The target was a bacterial dehydrogenase with this sequence: MKFMVIRRADAETEAGVMPGAELIADMTQFHEDAAKAGIVIAGSGLMPTSRGAKVKFNNGRPTVIDGPFAEAKELIAGYTLIEVPSREAAIEWVKGWPRLDGHGNVEIEIRQLFTEEDFGDAYTEAMASRDAARNALGKPE

The starting design was an 87-residue minibinder: SGNYTPEEKKAVEEAYKEIQEVLKKHPVEPGPSEKELKAFVEDLLKIQKKYGVVFSVQDIFDIIKLYLRGARRELEEYLRRWRRRGQ

Predicted starting complex, target first:
Amino acid sequence: MKFMVIRRADAETEAGVMPGAELIADMTQFHEDAAKAGIVIAGSGLMPTSRGAKVKFNNGRPTVIDGPFAEAKELIAGYTLIEVPSREAAIEWVKGWPRLDGHGNVEIEIRQLFTEEDFGDAYTEAMASRDAARNALGKPE
Amino acid sequence: SGNYTPEEKKAVEEAYKEIQEVLKKHPVEPGPSEKELKAFVEDLLKIQKKYGVVFSVQDIFDIIKLYLRGARRELEEYLRRWRRRGQ
């Protein structure tokens, strides 16, 4: 099962406050240990929203909104994609989150990714048609 | 990242020299202690404070990952590529 692990932004991350050496060391070790265990697929910290933008569509018409997004709820400061056996395993892994992050006051959200099974018959039929086309080009299954 | 200015290229060369001194002080070996890792990170942050225009916290994370692995050869290759980017 795959999960997106989302570190919520706070006032310090939005202000671009640099992490201290102890936090950098602890965070790097935490992610490296998880990568060695085959848990971590990918991840990165995000720049403050002052470095970002939104493209908002209203009736198909795009509008560009430059950061910062001070009025926006649920801002994020980082993400990690993980693969673990269950939601409970994801929770247990997140409980090991470095305590120095956010001065011990951090919110980490855990969201499961869709799998092939979640899309049902239309997806299964589309994949079967693709495989048949590839076999016709001389790539046997 | 685009092309660096002459001032930025000079800062890259100066930062590269200081990073090499940090690596002499903190030999790259498998399994550094927590104390050794923290001291290494502290020294890199001092360089980032001086040369933050060309040496970011993301560069520090990349270097620390290789340091943690004891990957001396890969770290040297990373720093050579880093030194040449923006040339």

All structures and changes in binding described here were computed, not measured at the bench.

The first design carried L37A, in the binder's second helix, and was predicted to bind more weakly than the start. Alanine removed most of a hydrophobic side chain, which could have cost packing within the binder or against the target. Neither version could be placed reliably on the target, however, so no specific contact explained the loss.

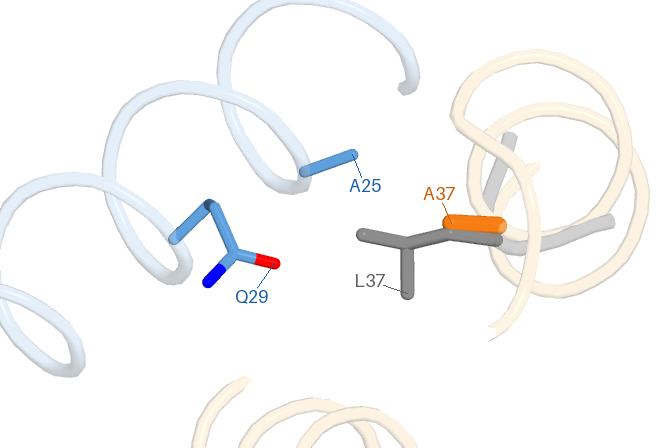
Binder swap L37A is shown with the old side chain in gray, the new one in orange, and target residues Ala25 and Gln29 in blue. In every panel, a dashed line is a polar contact in that particular model; the text goes by what most predictions agree on, which may be fewer bonds.

L45Q, two turns along the same helix, was also expected to reduce affinity. A polar amide replaced a greasy side chain of similar size. This hinted that the position needed hydrophobic character, although the binding mode remained too uncertain to confirm it.

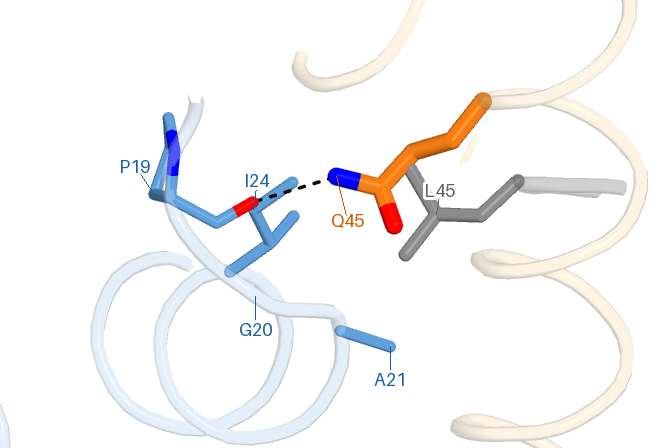
Binder swap L45Q is shown with target residues Pro19, Gly20, Ala21 and Ile24.

The swap K38N left predicted binding about the same. There were still no trustworthy contacts to compare, but the length and positive charge of this second-helix lysine seemed to matter little in this background. The starting design remained the incumbent, the best so far and the basis for the next swap.

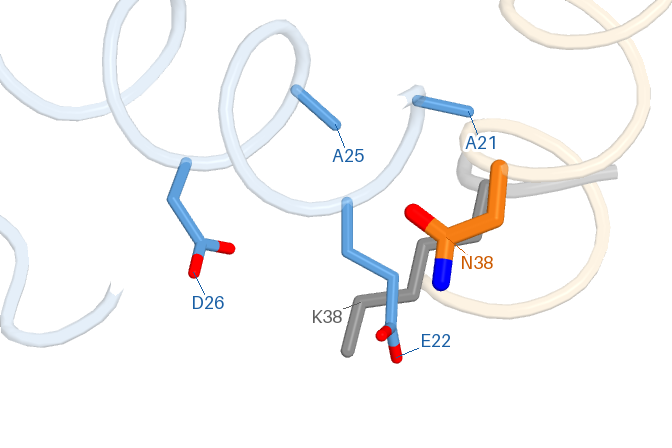
Binder swap K38N appears with target residues Ala21, Glu22, Ala25 and Asp26.

Two charge reversals, E42R in the second helix and K65E in the third, were together predicted to destabilize the complex. They preserved the binder's net charge while redistributing it across the surface. With no dependable geometry and neither swap tested alone, the penalty could not be assigned to either.

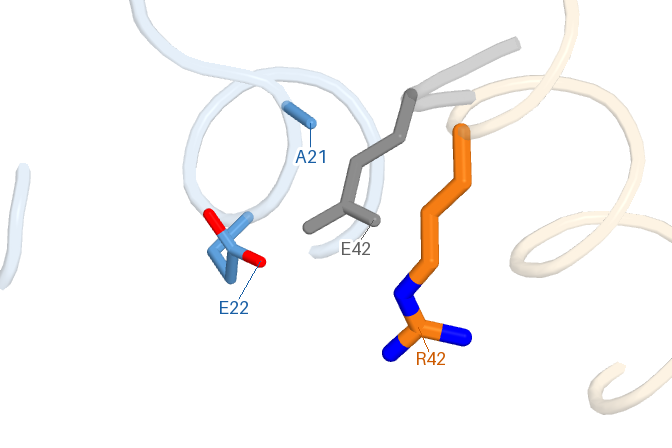
Binder swap E42R is drawn with target residues Ala21 and Glu22.

A design combining L45K with F61W was predicted to bind more weakly than the incumbent. It put a charge in the second helix and a larger aromatic ring in the third, and its placement on the target was again uncertain. The result agreed with L45Q in suggesting a hydrophobic preference at binder position 45, but the tryptophan could equally have been responsible.

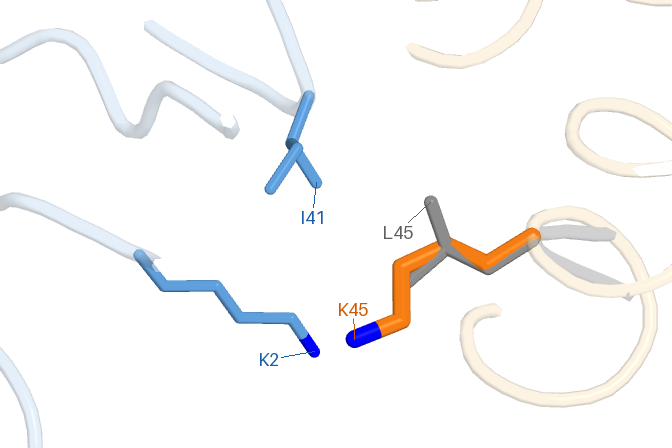
Binder swap L45K is shown with target residues Lys2 and Ile41, with the old binder laid onto the new pose.

V41I, in the second helix, was expected to enhance affinity, and this design became the incumbent. Where the valine version had no well-defined binding mode, binder Ile41 now nestled against Ala21, Ile24 and Ala25 on a target helix. Alanines leave room on a helix surface for a neighbor's side chain, and isoleucine's extra carbon plausibly helped to fill that room while reaching the target's own isoleucine.

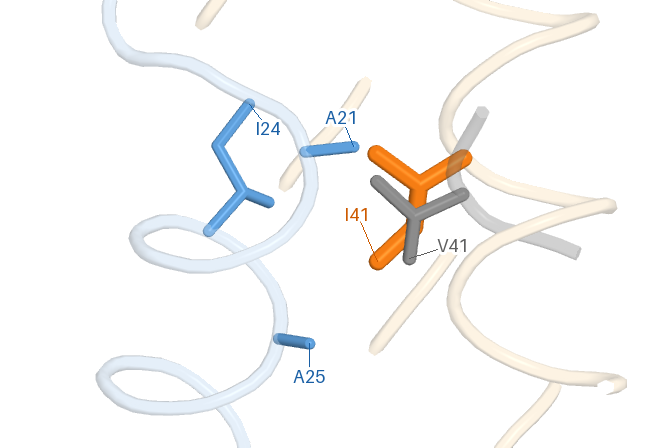
Binder swap V41I is shown with target residues Ala21, Ile24 and Ala25.

On the new incumbent, Q48I was predicted to destabilize the complex. Binder Gln48, further along the second helix, had rested against Met18 in a target loop, whereas the isoleucine variant could no longer be positioned with confidence. A hydrophobic residue might seem a natural partner for methionine, but isoleucine branches close to the backbone and may have lacked the reach and flexibility needed here.

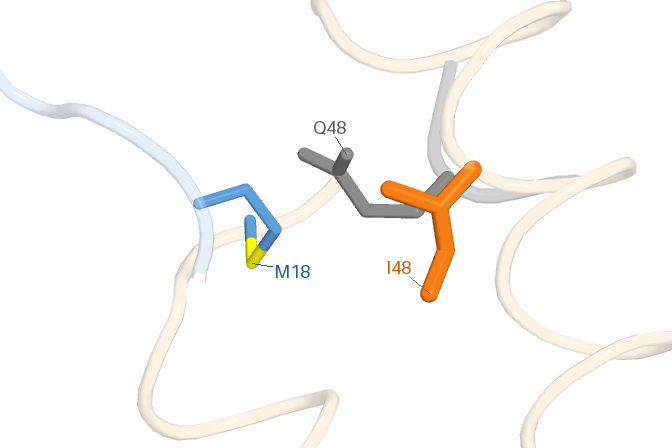
Binder swap Q48I appears beside target residue Met18.

With I64V, in the third helix, the binder was predicted to bind far more tightly. Binder Ile64 had contacted target Thr28; the smaller Val64 kept that contact and also met target Ile24. One turn away, binder Ile60 came into contact with target Ile24 as well. Removing a single carbon probably let the third helix settle more snugly against the target helix. The design, now carrying V41I and I64V, became the incumbent.

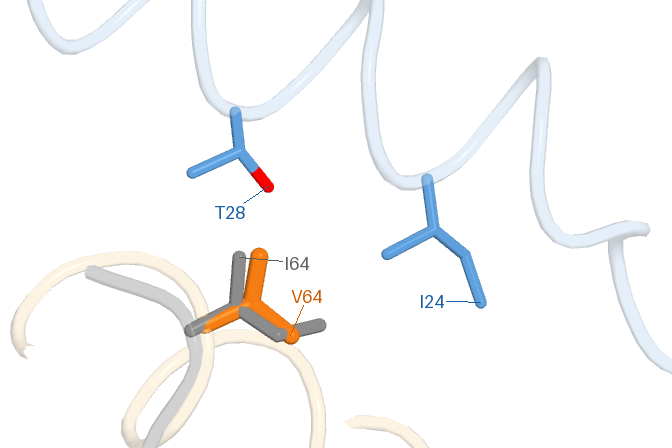
Binder swap I64V is drawn with target residues Ile24 and Thr28.

The paired third-helix swaps V57F and V64F were expected to reduce affinity sharply. Binder Val57 had lain against target Met18 and Pro19, and binder Val64 against target Ile24 and Thr28. With phenylalanine at both sites, no reliable arrangement of the complex remained. Crowding at position 64 would fit the earlier advantage of valine over isoleucine, although this design did not separate the two effects.

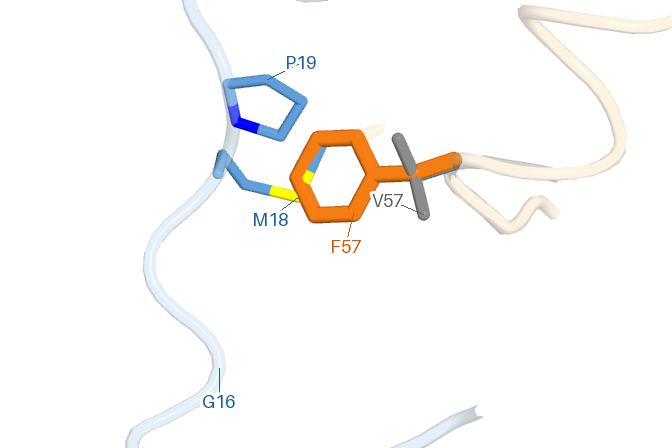
Binder swap V57F is shown with target residues Gly16, Met18 and Pro19, with the variant laid onto the earlier design's pose.

E42W gave a design predicted to bind more weakly than the incumbent. Binder Glu42, in the second helix, had packed against target Ala21, but the tryptophan only grazed that residue. A bigger side chain thus made poorer contact, perhaps because the rigid ring could not follow the surface as the flexible stem of glutamate had.

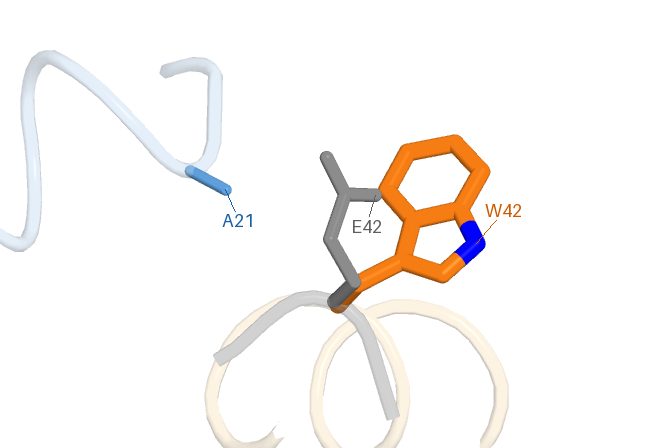
Binder swap E42W appears beside target residue Ala21.

The third-helix swap I60F was predicted to destabilize the complex severely. Binder Ile60 had touched target Ile24, and phenylalanine reached both Ile24 and Met18. That local gain came with losses nearby: binder Gln48 parted from target Met18, and binder Val57 from target Met18 and Pro19. The ring appeared to act as a wedge, taking the methionine for itself while separating its neighbors from the target loop.

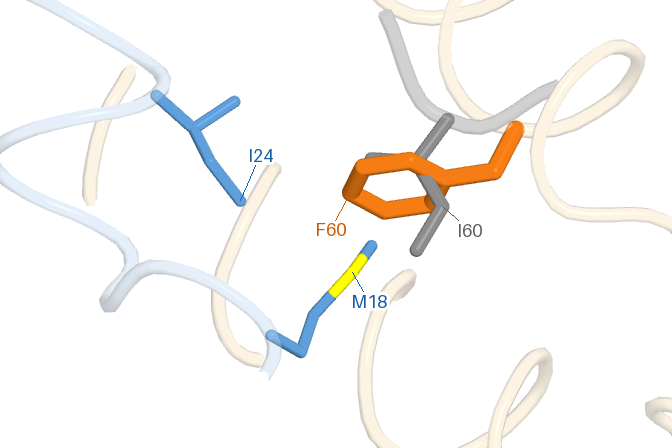
Binder swap I60F is shown with target residues Met18 and Ile24.

When I60W was combined with F61L, the expected result was a large drop in affinity. In the incumbent, these adjacent third-helix residues both met target Ile24, and binder Phe61 also covered target Met27. The variant had no convincing placement on the target. Tryptophan may have repeated the crowding inferred for phenylalanine at position 60, but losing the aromatic ring at position 61 could also have contributed.

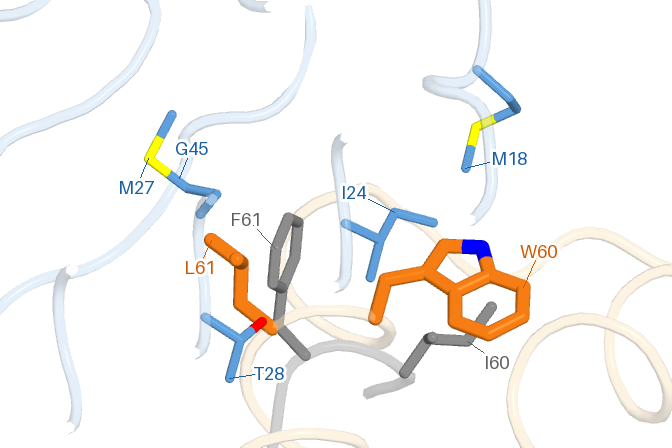
Binder swaps I60W and F61L are drawn with target residues Met18, Ile24, Met27, Thr28 and Gly45.

V57Q made little difference to predicted affinity, and the incumbent was kept. Glutamine lay against target Met18 and Pro19 just as valine had, while binder Phe61 picked up a contact with target Pro19. The methylene groups of glutamine could presumably supply enough nonpolar surface for this loop, so position 57 did not require a strictly hydrophobic residue.

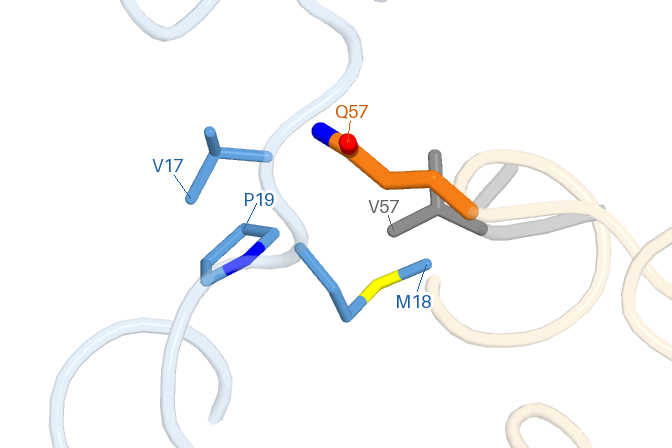
Binder swap V57Q appears with target residues Val17, Met18 and Pro19.

A design with E34R and K38V, both in the second helix, was predicted to bind more tightly and became the incumbent. Binder Glu34 had made no consistent contact with the target, whereas Arg34 formed salt bridges with target Glu22 and Asp26. Binder Lys38 had both packed against and formed a salt bridge with target Glu22; valine retained only the packing. A hydrogen bond from binder Gln58 to the backbone of target Gly45 also disappeared. Exchanging a negative charge for a positive one opposite this acidic patch plausibly outweighed those losses, but the improvement belonged to the pair, since neither swap was tested alone.

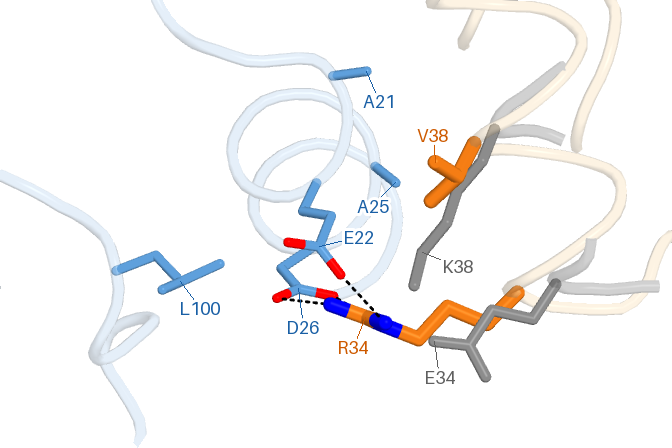
Binder swaps E34R and K38V are shown with target residues Ala21, Glu22, Ala25, Asp26 and Leu100.

Against this incumbent, V57L was expected to leave affinity essentially unchanged, and it was not carried forward. Leucine made the same contacts as valine, with target Met18 and Pro19. An extra carbon had mattered at binder positions 41 and 64, but here the target loop seemed able to accommodate either shape.

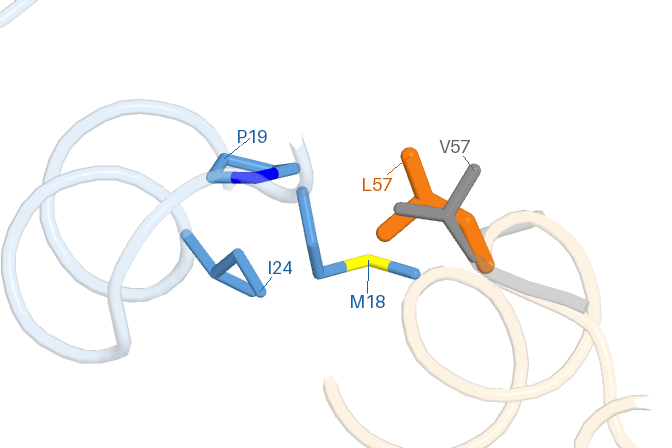
Binder swap V57L is drawn with target residues Met18, Pro19 and Ile24.

Together, Q48R and V57A were predicted neither to stabilize nor to destabilize the complex appreciably, so the incumbent stood. Binder Arg48, long and flexible like glutamine, kept the contact with target Met18. Binder Ala57 also touched that methionine but no longer reached target Pro19. Elsewhere, binder Phe61 gained target Pro19 and lost Met27, while binder Ile60 lost target Ile24. The interface seemed to absorb this rearrangement, although opposing effects of the two swaps could not be excluded.

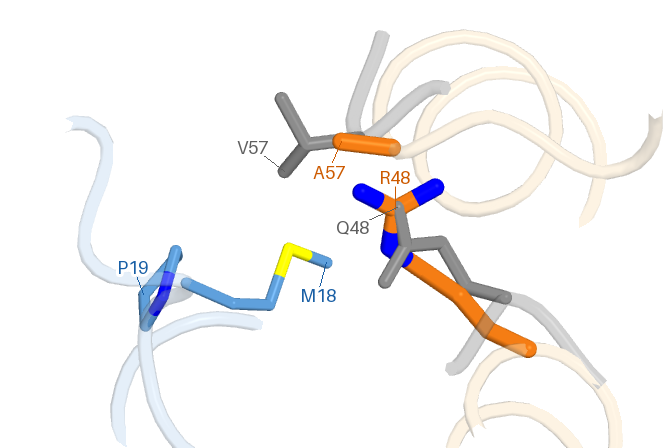
Binder swaps Q48R and V57A appear with target residues Met18 and Pro19.

The best design overall carried E34R, K38V, V41I and I64V. It was predicted to bind far more tightly than the start, with a confidently modelled interface. Its sequence was: SGNYTPEEKKAVEEAYKEIQEVLKKHPVEPGPSRKELVAFIEDLLKIQKKYGVVFSVQDIFDIVKLYLRGARRELEEYLRRWRRRGQ

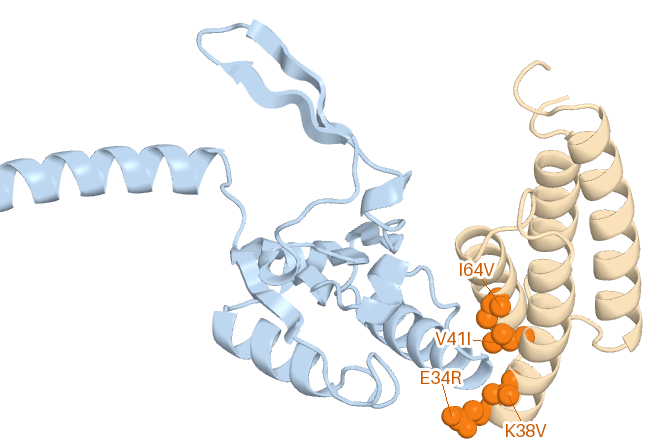
The whole final complex is shown with the target in pale blue, the binder in pale orange, and the side chains that differ from the start as orange spheres.

Taken together, the predictions favored a binder that laid closely fitted nonpolar side chains along the target helix from Ala21 to Glu32 and over the preceding loop. Target Ile24 lay at the center, surrounded by binder Ile41, Leu45, Ile60, Phe61 and Val64. Single swaps supported isoleucine over valine at position 41, valine over isoleucine at 64, and isoleucine over phenylalanine at 60. In the final model, binder Leu37 met target Ala25, and binder Leu45 met target Met18, Ala21 and Ile24, which suggested in hindsight why both leucines were worth keeping.

Around this core, the favored design had complementary charges at both ends. Binder Arg34, introduced together with Val38, faced target Glu22 and Asp26. Binder Arg69 paired with target Glu32, next to binder Leu68 against target Thr28, Gln29 and Glu32, although neither of these binder positions was varied. By the target loop, binder position 57 tolerated small or medium side chains, and position 48 seemed to suit a long, flexible one. The predictions argued against shortening binder Leu37, making Leu45 polar, or putting tryptophan at 42 or isoleucine at 48. Above all, they disfavored aromatic bulk at position 60 and, on the less direct evidence of a paired swap, at position 64.